Designing a nanobody against a Novosphingobium DUF4286 protein

How does a binder grip a surface where oily and charged side chains lie side by side? Our site, on a DUF4286 family protein from an unclassified Novosphingobium, spreads flexible methionines and other nonpolar residues across helices, strands and loops, among glutamates and a lysine that are costly to pull out of water.

The target sequence is: MGKFLMVVTSSAREGRDADFNAWYDGTHLNEICALPGVTAGRRFDAIPVTPHPQPAPYLAIYEIEAEDPASVLAEMMRRSEAGEMSMSDAVDAENAKIWMYRQH

The starting nanobody is: QLQLVESGGGLVQAGGSLRLSCTASGFGFTMGWFRQGPGKEREFVASILGRGFFLYYADSVKGRFTISRDNAKNTLYLQMNSLKSEDTAVYYCAATKRVTEFTLETVDYWGKGTRVTVSS

Predicted starting complex, target first:
């Protein structure tokens, strides 16, 4: 078992922030936290207190305990393909980014 | 197991547009497009992860090319606008069978390619 962070930065399509946040907070966050291996999830907003702008206005951080963190992503994708996860057309997919980090 | 068939290539004048299609027998974890210009190595163009929540583009095509997928038709698209002579290449549909980086070394399935020629 290892400990990891899954880090997602994202933005809404123009004019769609309210729909994006309602979907994320009301449904999506819980769906990701229900994935086997995800132990916590929390959302954050970018704030302008450092010299360089953040890559996107919204950040989600998920704590993961798993043997292989790629299995968490694979299960997320399987659920999405099977229609077992909600989708939103408010997401700006070009600006969405995802990373995985192992605890040092 | 996954079969990829490209179409939509052809001859087009600079500034023009083409839409490439890739019909798949299913979907991999990451799907996308590479291209190989005359005398050059095959290079990344664009990719899409999952059902389209994450899209990635090479810097040379950002703002001009759009990748998308139609899940009902098992089809991946590349809309190419504002074409330049340097976009002349054979374009290959590509997919991975596991969650991984999307590189020449990690692609598991390749299409046969479709030729795009941009004339000046």
């Amino acid at each position: 078992m290892g400990k990891f962070l899954m880090v997602v930065t994202s933005s809404a399509r123009e004019g769609r922030d309210a729909d994006f946040n309602a979907w994320y907070d009301g449904t999506h966050l819980n769906e990701i936290c229900a994935l086997p291996g995800v132990t916590a999830g929390r959302r954050f907003d970018a704030i302008p207190v450092t010299p360089h702008p953040q890559p996107a206005p919204y950040l989600a951080i998920y704590e993961i305990e798993a043997e292989d963190p790629a299995s968490v992503l694979a299960e997320m994708m399987r659920r999405s393909e099977a229609g077992e996860m909600s989708m939103s057309d408010a997401v700006d997919a070009e600006n969405a980014k995802i990373w995985m980090y192992r605890q040092h | 197991q996954l079969q990829l068939v490209e179409s939509g290539g052809g001859l087009v004048q600079a500034g023009g547009s083409l839409r490439l299609s890739c019909t798949a027998s299913g979907f991999g974890f990451t799907m996308g497009w590479f291209r190989q210009g005359p005398g050059k190595e095959r290079e990344f163009v664009a990719s899409i992860l999952g059902r389209g929540f994450f899209l990635y583009y090479a810097d040379s095509v950002k703002g001009r090319f759009t990748i998308s997928r139609d899940n009902a038709k098992n089809t991946l698209y590349l809309q190419m606008n504002s074409l330049k002579s340097e976009d002349t290449a054979v374009y290959y549909c590509a997919a991975t069978k596991r969650v991984t980086e999307f590189t020449l070394e990690t692609v598991d399935y390749w299409g046969k390619g479709t030729r795009v020629t941009v004339s000046s």

All structures and outcomes here come from a structural model, so they are plausible predictions that no experiment has checked. Numbering runs sequentially along each chain, without an antibody scheme. Mutated residues belong to the binder, and the residues they touch belong to the target. Each candidate is compared with the template, the best design so far.

What should we expect from R51N with K97D, when R51 rests on the target's S80 and E81 and the binder's K97 has no steady partner? They are expected to enhance binding, and both enter the template. N51 meets M77, and binder F27 reaches E81, though binder R69 loses its salt bridge there. Neither mutation can take sole credit.

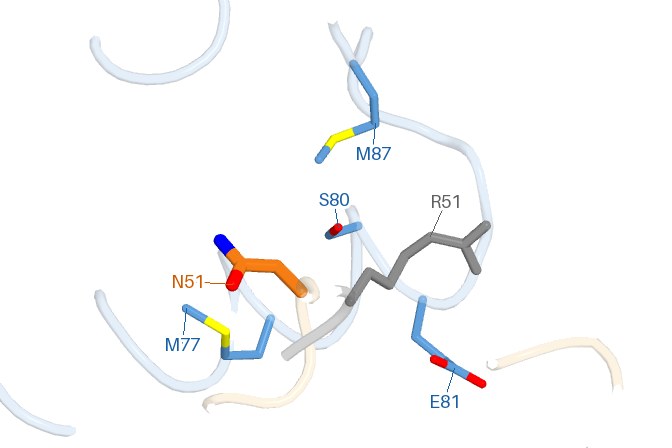
R51N near target M77, S80 and E81, with the old side chain gray, the new one orange and target residues blue. Here and below, any dashes link polar atoms that lie close in one sampled model; the text goes by what most predictions agree on, which may be fewer bonds.

F29 lies on L73 and M77, and Y56 on target K97, so what follows from F29D with Y56Q? Predicted binding is reduced. Q56 loses its contact, while D29 keeps M77 but sits near E81, whose like charge probably repels it.

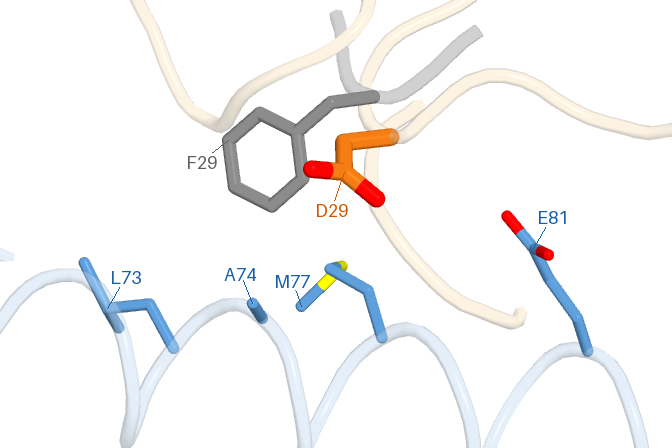
F29D beside target L73, M77 and E81.

Do N51R and F53M make the binder less sticky, given that N51 touches M77 and F53 touches W23, M87 and V91? No, it is predicted to be stickier, and both are carried forward. M53 meets H28. R51 lies along S80, E81 and M87 and hydrogen-bonds to the S80 backbone, while binder R69 regains its salt bridge. These polar links may explain the gain.

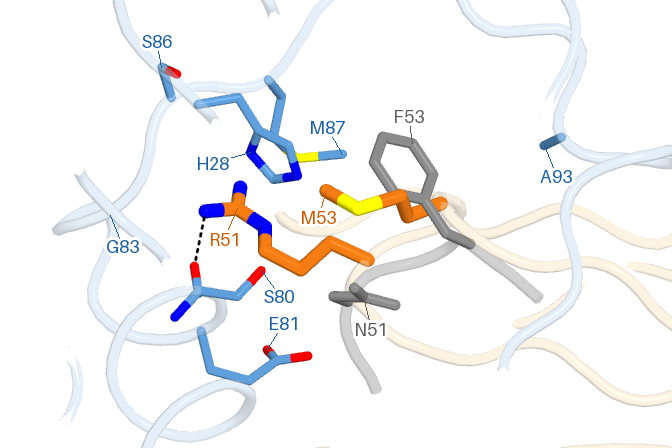
F53M and N51R among target H28, S80, E81 and M87.

What is the likely outcome of L49I with Y56W, at positions touching M77 and K97 respectively? Binding is predicted to fall sharply. Both contacts survive, but binder F54 loses V8 and binder V99 loses A70, suggesting that the new shapes unsettle the wider fit.

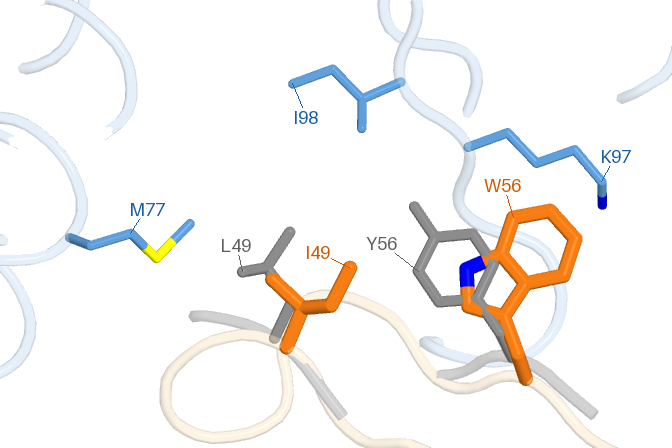
Y56W and L49I with target M77, K97 and I98.

R51 holds S80, E81 and M87, and F54 nestles against V8, A96, K97 and I98. What effect should R51M with F54I have? They are expected to diminish binding greatly. The model cannot place this binder reliably, so no contacts can tell us why.

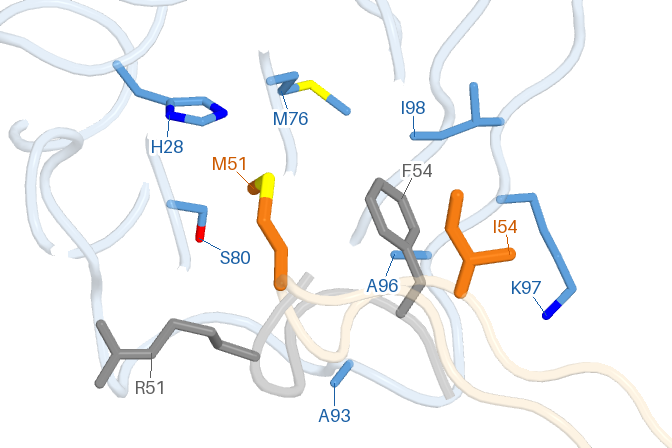
R51M and F54I with target S80, A96, K97 and I98.

With F29 against A74 and M77 and M53 against H28, what comes of F29W with M53V? Modelled binding is much reduced. W29 keeps both partners, but V53 only grazes the target's loop, and binder R51 loses its hydrogen bond to S80. Valine may be too short, or tryptophan too bulky.

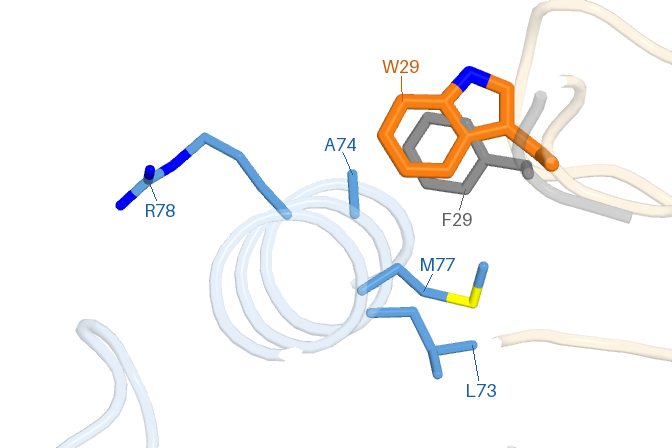
F29W beside target L73, A74 and M77.

Does stickiness drop with F27R and F29Y, where F27 skims E81 and F29 covers A74 and M77? Yes, in the prediction it does. R27 forms a salt bridge with E81 and Y29 keeps its partners, but binder R51 again loses its hydrogen bond. Perhaps the new ion pair cannot repay that loss.

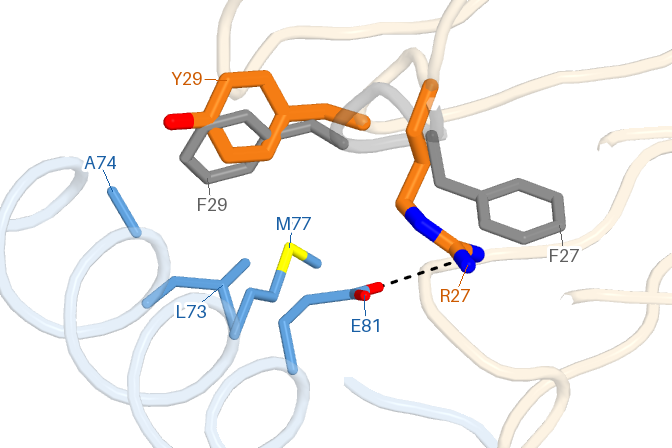
F29Y and F27R near target A74, M77 and E81.

F54 sits against the target's strands, while L55 touches A93 and E94 and pairs its backbone with that of A93. How should F54L with L55I fare? Much weaker binding is predicted. I55 preserves its contacts, but L54 loses V8 and K97. Although backbone hydrogen bonds appear elsewhere, this patch seems to need the broad aromatic ring.

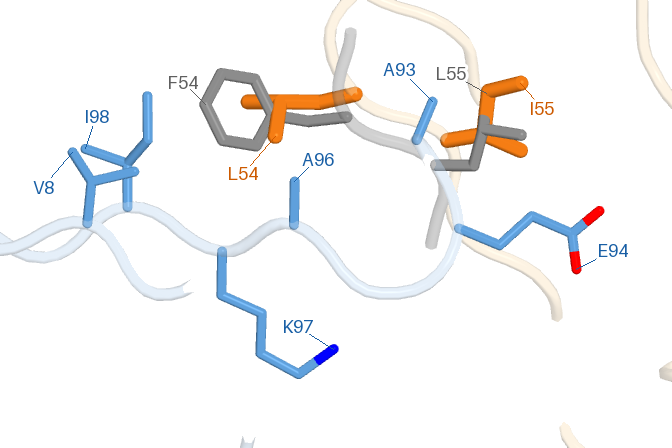
F54L and L55I among target V8, A93, E94 and K97.

What do we expect of L49I with V99L, when L49 touches M77 and V99 touches A70, L73 and A74? They are expected to diminish binding greatly. I49 keeps M77, but L99 retains only A70, and binder F54 again loses V8. Either altered shape could be shifting the binder on the helix.

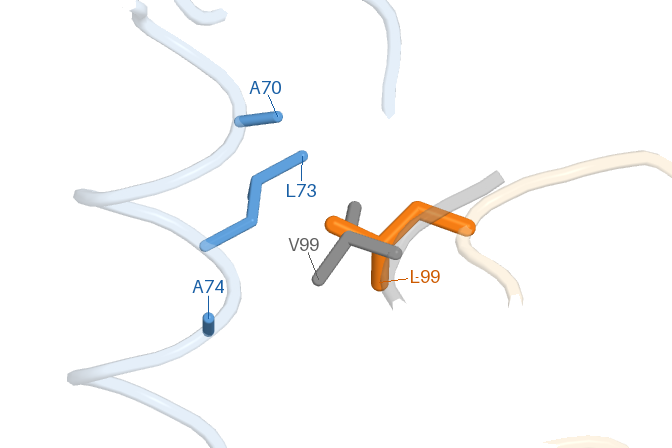
V99L facing target A70, L73 and A74.

L49 rests on M77, and G50 only brushes M77, S80 and M87. What is the consequence of L49F with G50Y? Predicted binding is enhanced, and this becomes the template. F49 spans M77 and I98, while Y50 lies against M76, M77, S80 and M87. Pliable methionines mould well around aromatic rings, so the pair probably fills space that was empty.

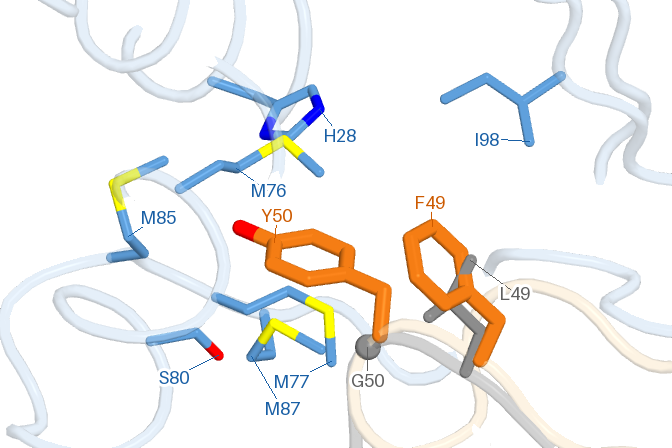
G50Y and L49F among target M76, M77, M87 and I98.

Is the binder less sticky with F49V and R51H, where F49 spans M77 and I98, and R51 touches S80 and now forms a salt bridge with E81? Yes, far less, the model predicts. H51 meets M77 and hydrogen-bonds to S80, but the bridge is gone and V49 has no steady partner. Both losses plausibly count.

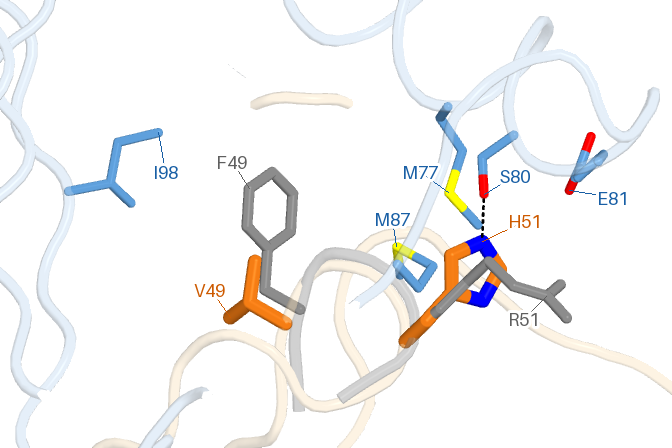
R51H and F49V with target M77, S80, E81 and I98.

In this template F27 touches M77 and E81, and M53 touches W23, M87 and V91. What is likely with F27H and M53V? Binding is predicted to weaken. Both replacements make only glancing contact, which suggests that they bury less nonpolar surface.

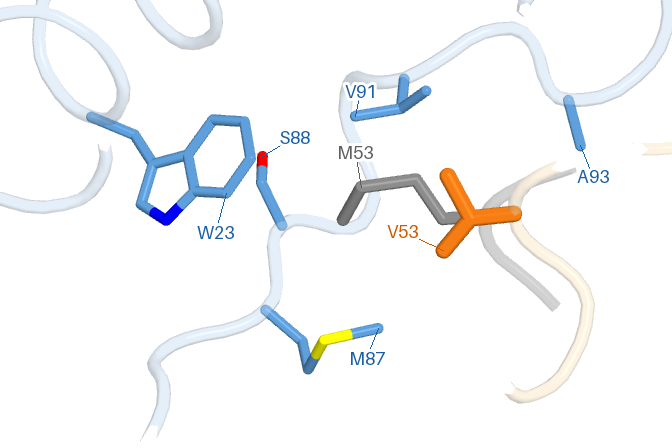
M53V beside target W23, M87 and V91.

What effect should Y50F with L55D have, with Y50 among the methionines and L55 against A93 and E94? They are expected to diminish binding greatly. F50 trades M87 for M85, and D55 keeps the backbone bond but leaves E94. An acid near that glutamate is probably unwelcome, though the missing tyrosine hydroxyl may matter too.

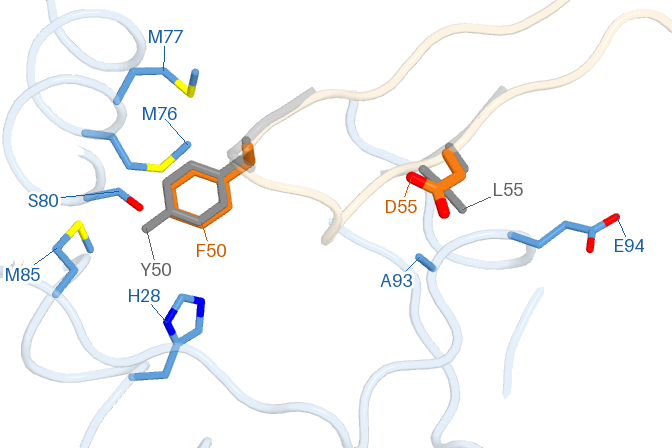
Y50F and L55D near target M76, M77, M85, A93 and E94.

Starting from those same contacts, what follows from Y50L with L55I? Computed binding is reduced. I55 keeps its partners, while L50 holds M76 and M77 but misses S80 and M87, presumably lacking the ring's reach.

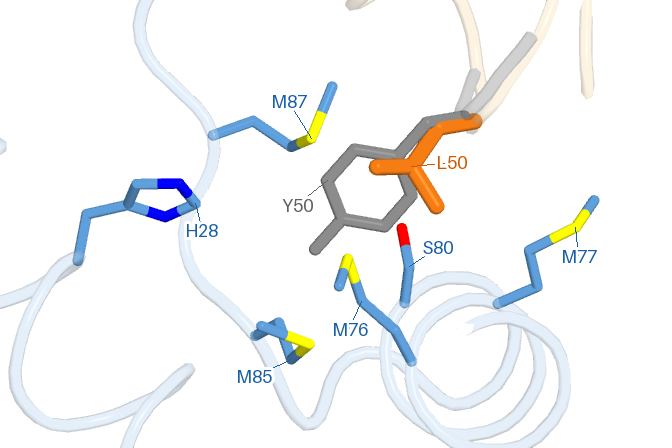
Y50L among target M76, M77, S80 and M87.

Do F49P and L55I lower stickiness, given F49 on M77 and I98 and L55 on A93 and E94? Yes, the predicted drop is large. P49 scarcely reaches M77, and I55 keeps E94 and the backbone bond. Several other contacts vanish, so proline may distort the backbone as well as remove a ring.

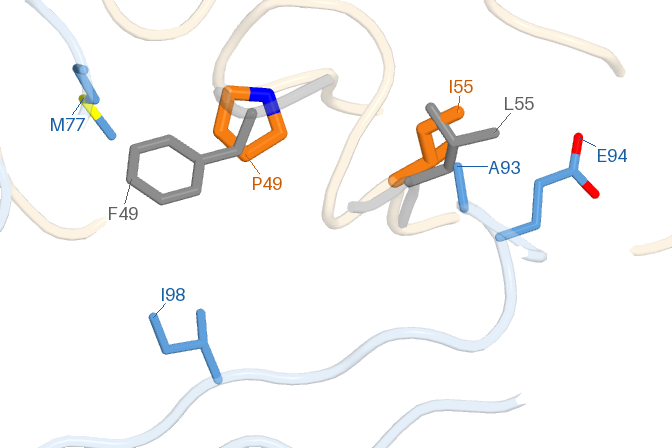
L55I and F49P with target M77, A93, E94 and I98.

G52 hardly meets A93, while L55 lies on A93 and E94. How should G52F with L55D turn out? Much weaker binding is predicted. Yet F52 gains M87 and D55 adds a backbone hydrogen bond to K97, though binder R51 leaves S80. The contacts explain little here; lost glycine flexibility or repulsion from E94 might be responsible.

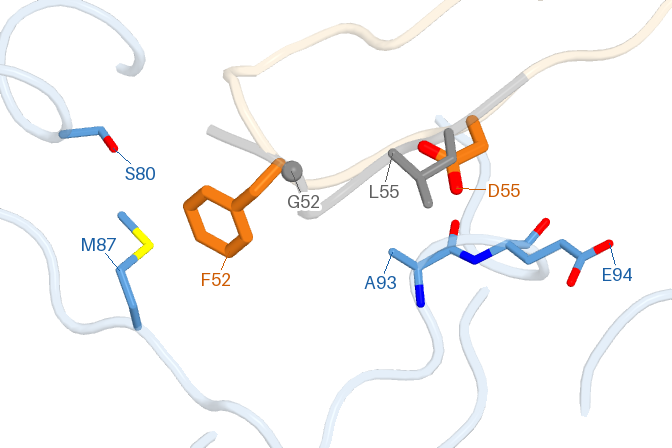
L55D and G52F near target M87, A93 and E94.

What do we expect from F29Y with L55I, when F29 covers A74 and M77 and L55 covers A93 and E94? They are expected to have essentially no effect, and the template stays. Their contacts all persist, hinting that the earlier losses involving these two mutations owe more to their companions.

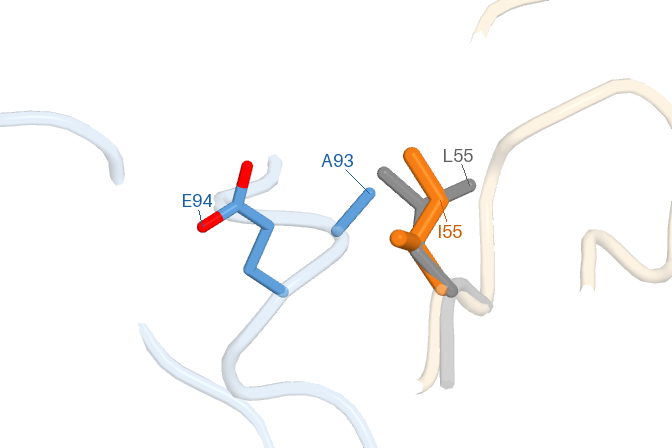
L55I beside target A93 and E94.

With Y50 among the methionines and M53 on W23, M87 and V91, what comes of Y50G with M53G? Predicted binding is much reduced. Lacking side chains, both glycines only skim the target, and new hydrogen bonds elsewhere apparently cannot replace the packing.

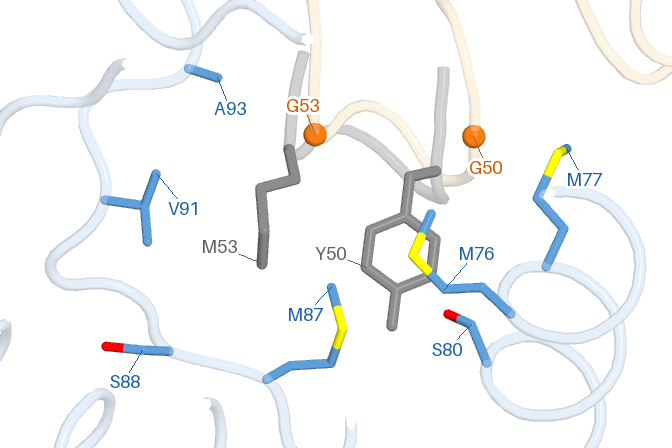
M53G and Y50G with target M76, M77, M87 and V91.

Is the binder less sticky with Y50V and R51T, where Y50 reaches M76, M77, S80 and M87, and R51 pairs with E81? Yes, it is modelled as far less sticky. V50 touches only M77 and E81, and T51 only S80. These short, branched residues probably cost both methionine coverage and charge pairing.

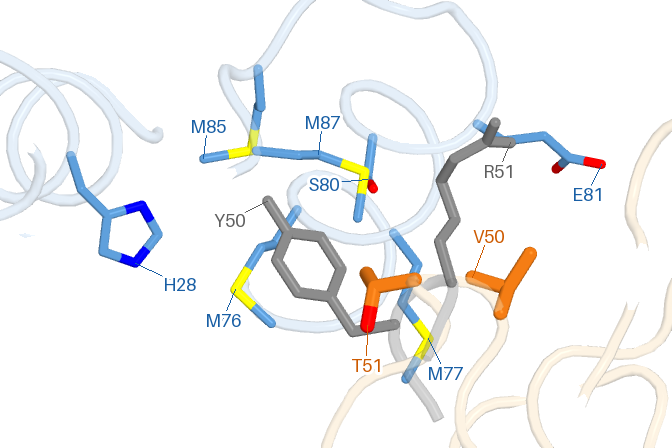
Y50V and R51T among target M76, M77, S80, E81 and M87.

The best design overall is the candidate that adds L49F and G50Y. It also carries F53M and K97D, with position 51 back to arginine. It is predicted to bind far better than the start, through a confidently modelled interface.

Its sequence is: QLQLVESGGGLVQAGGSLRLSCTASGFGFTMGWFRQGPGKEREFVASIFYRGMFLYYADSVKGRFTISRDNAKNTLYLQMNSLKSEDTAVYYCAATDRVTEFTLETVDYWGKGTRVTVSS

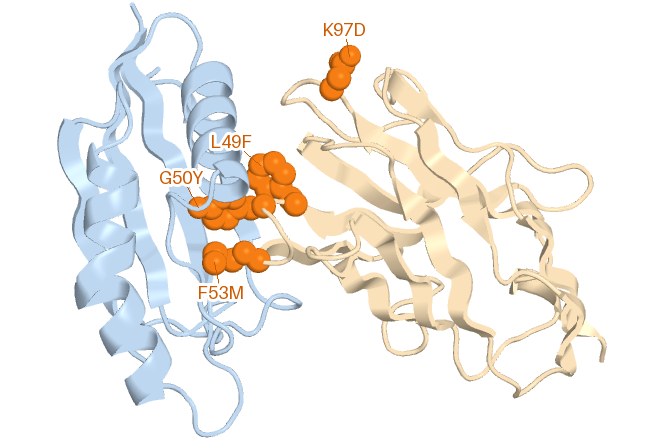
The final complex, with the target pale blue, the binder pale orange and side chains that differ from the start as orange spheres.

So what does this target want? The predictions favor a broad nonpolar face on the binder: F49 and Y50 over the methionine-rich patch, a long side chain such as M53 reaching target W23, M87 and V91, and the F54 ring against the strands. Along the target's helix they favor phenylalanine or tyrosine at binder position 29, with F27 and a compact V99 on either side. Binder R51 and R69 answer the charge of target E81, while leucine or isoleucine at 55 accompanies a backbone hydrogen bond to target A93.

The predictions disfavor aspartate at binder positions 29 and 55, near the target's glutamates, and smaller side chains at 49, 50, 51, 53 and 54. Because the mutations come in pairs, each single preference remains an inference.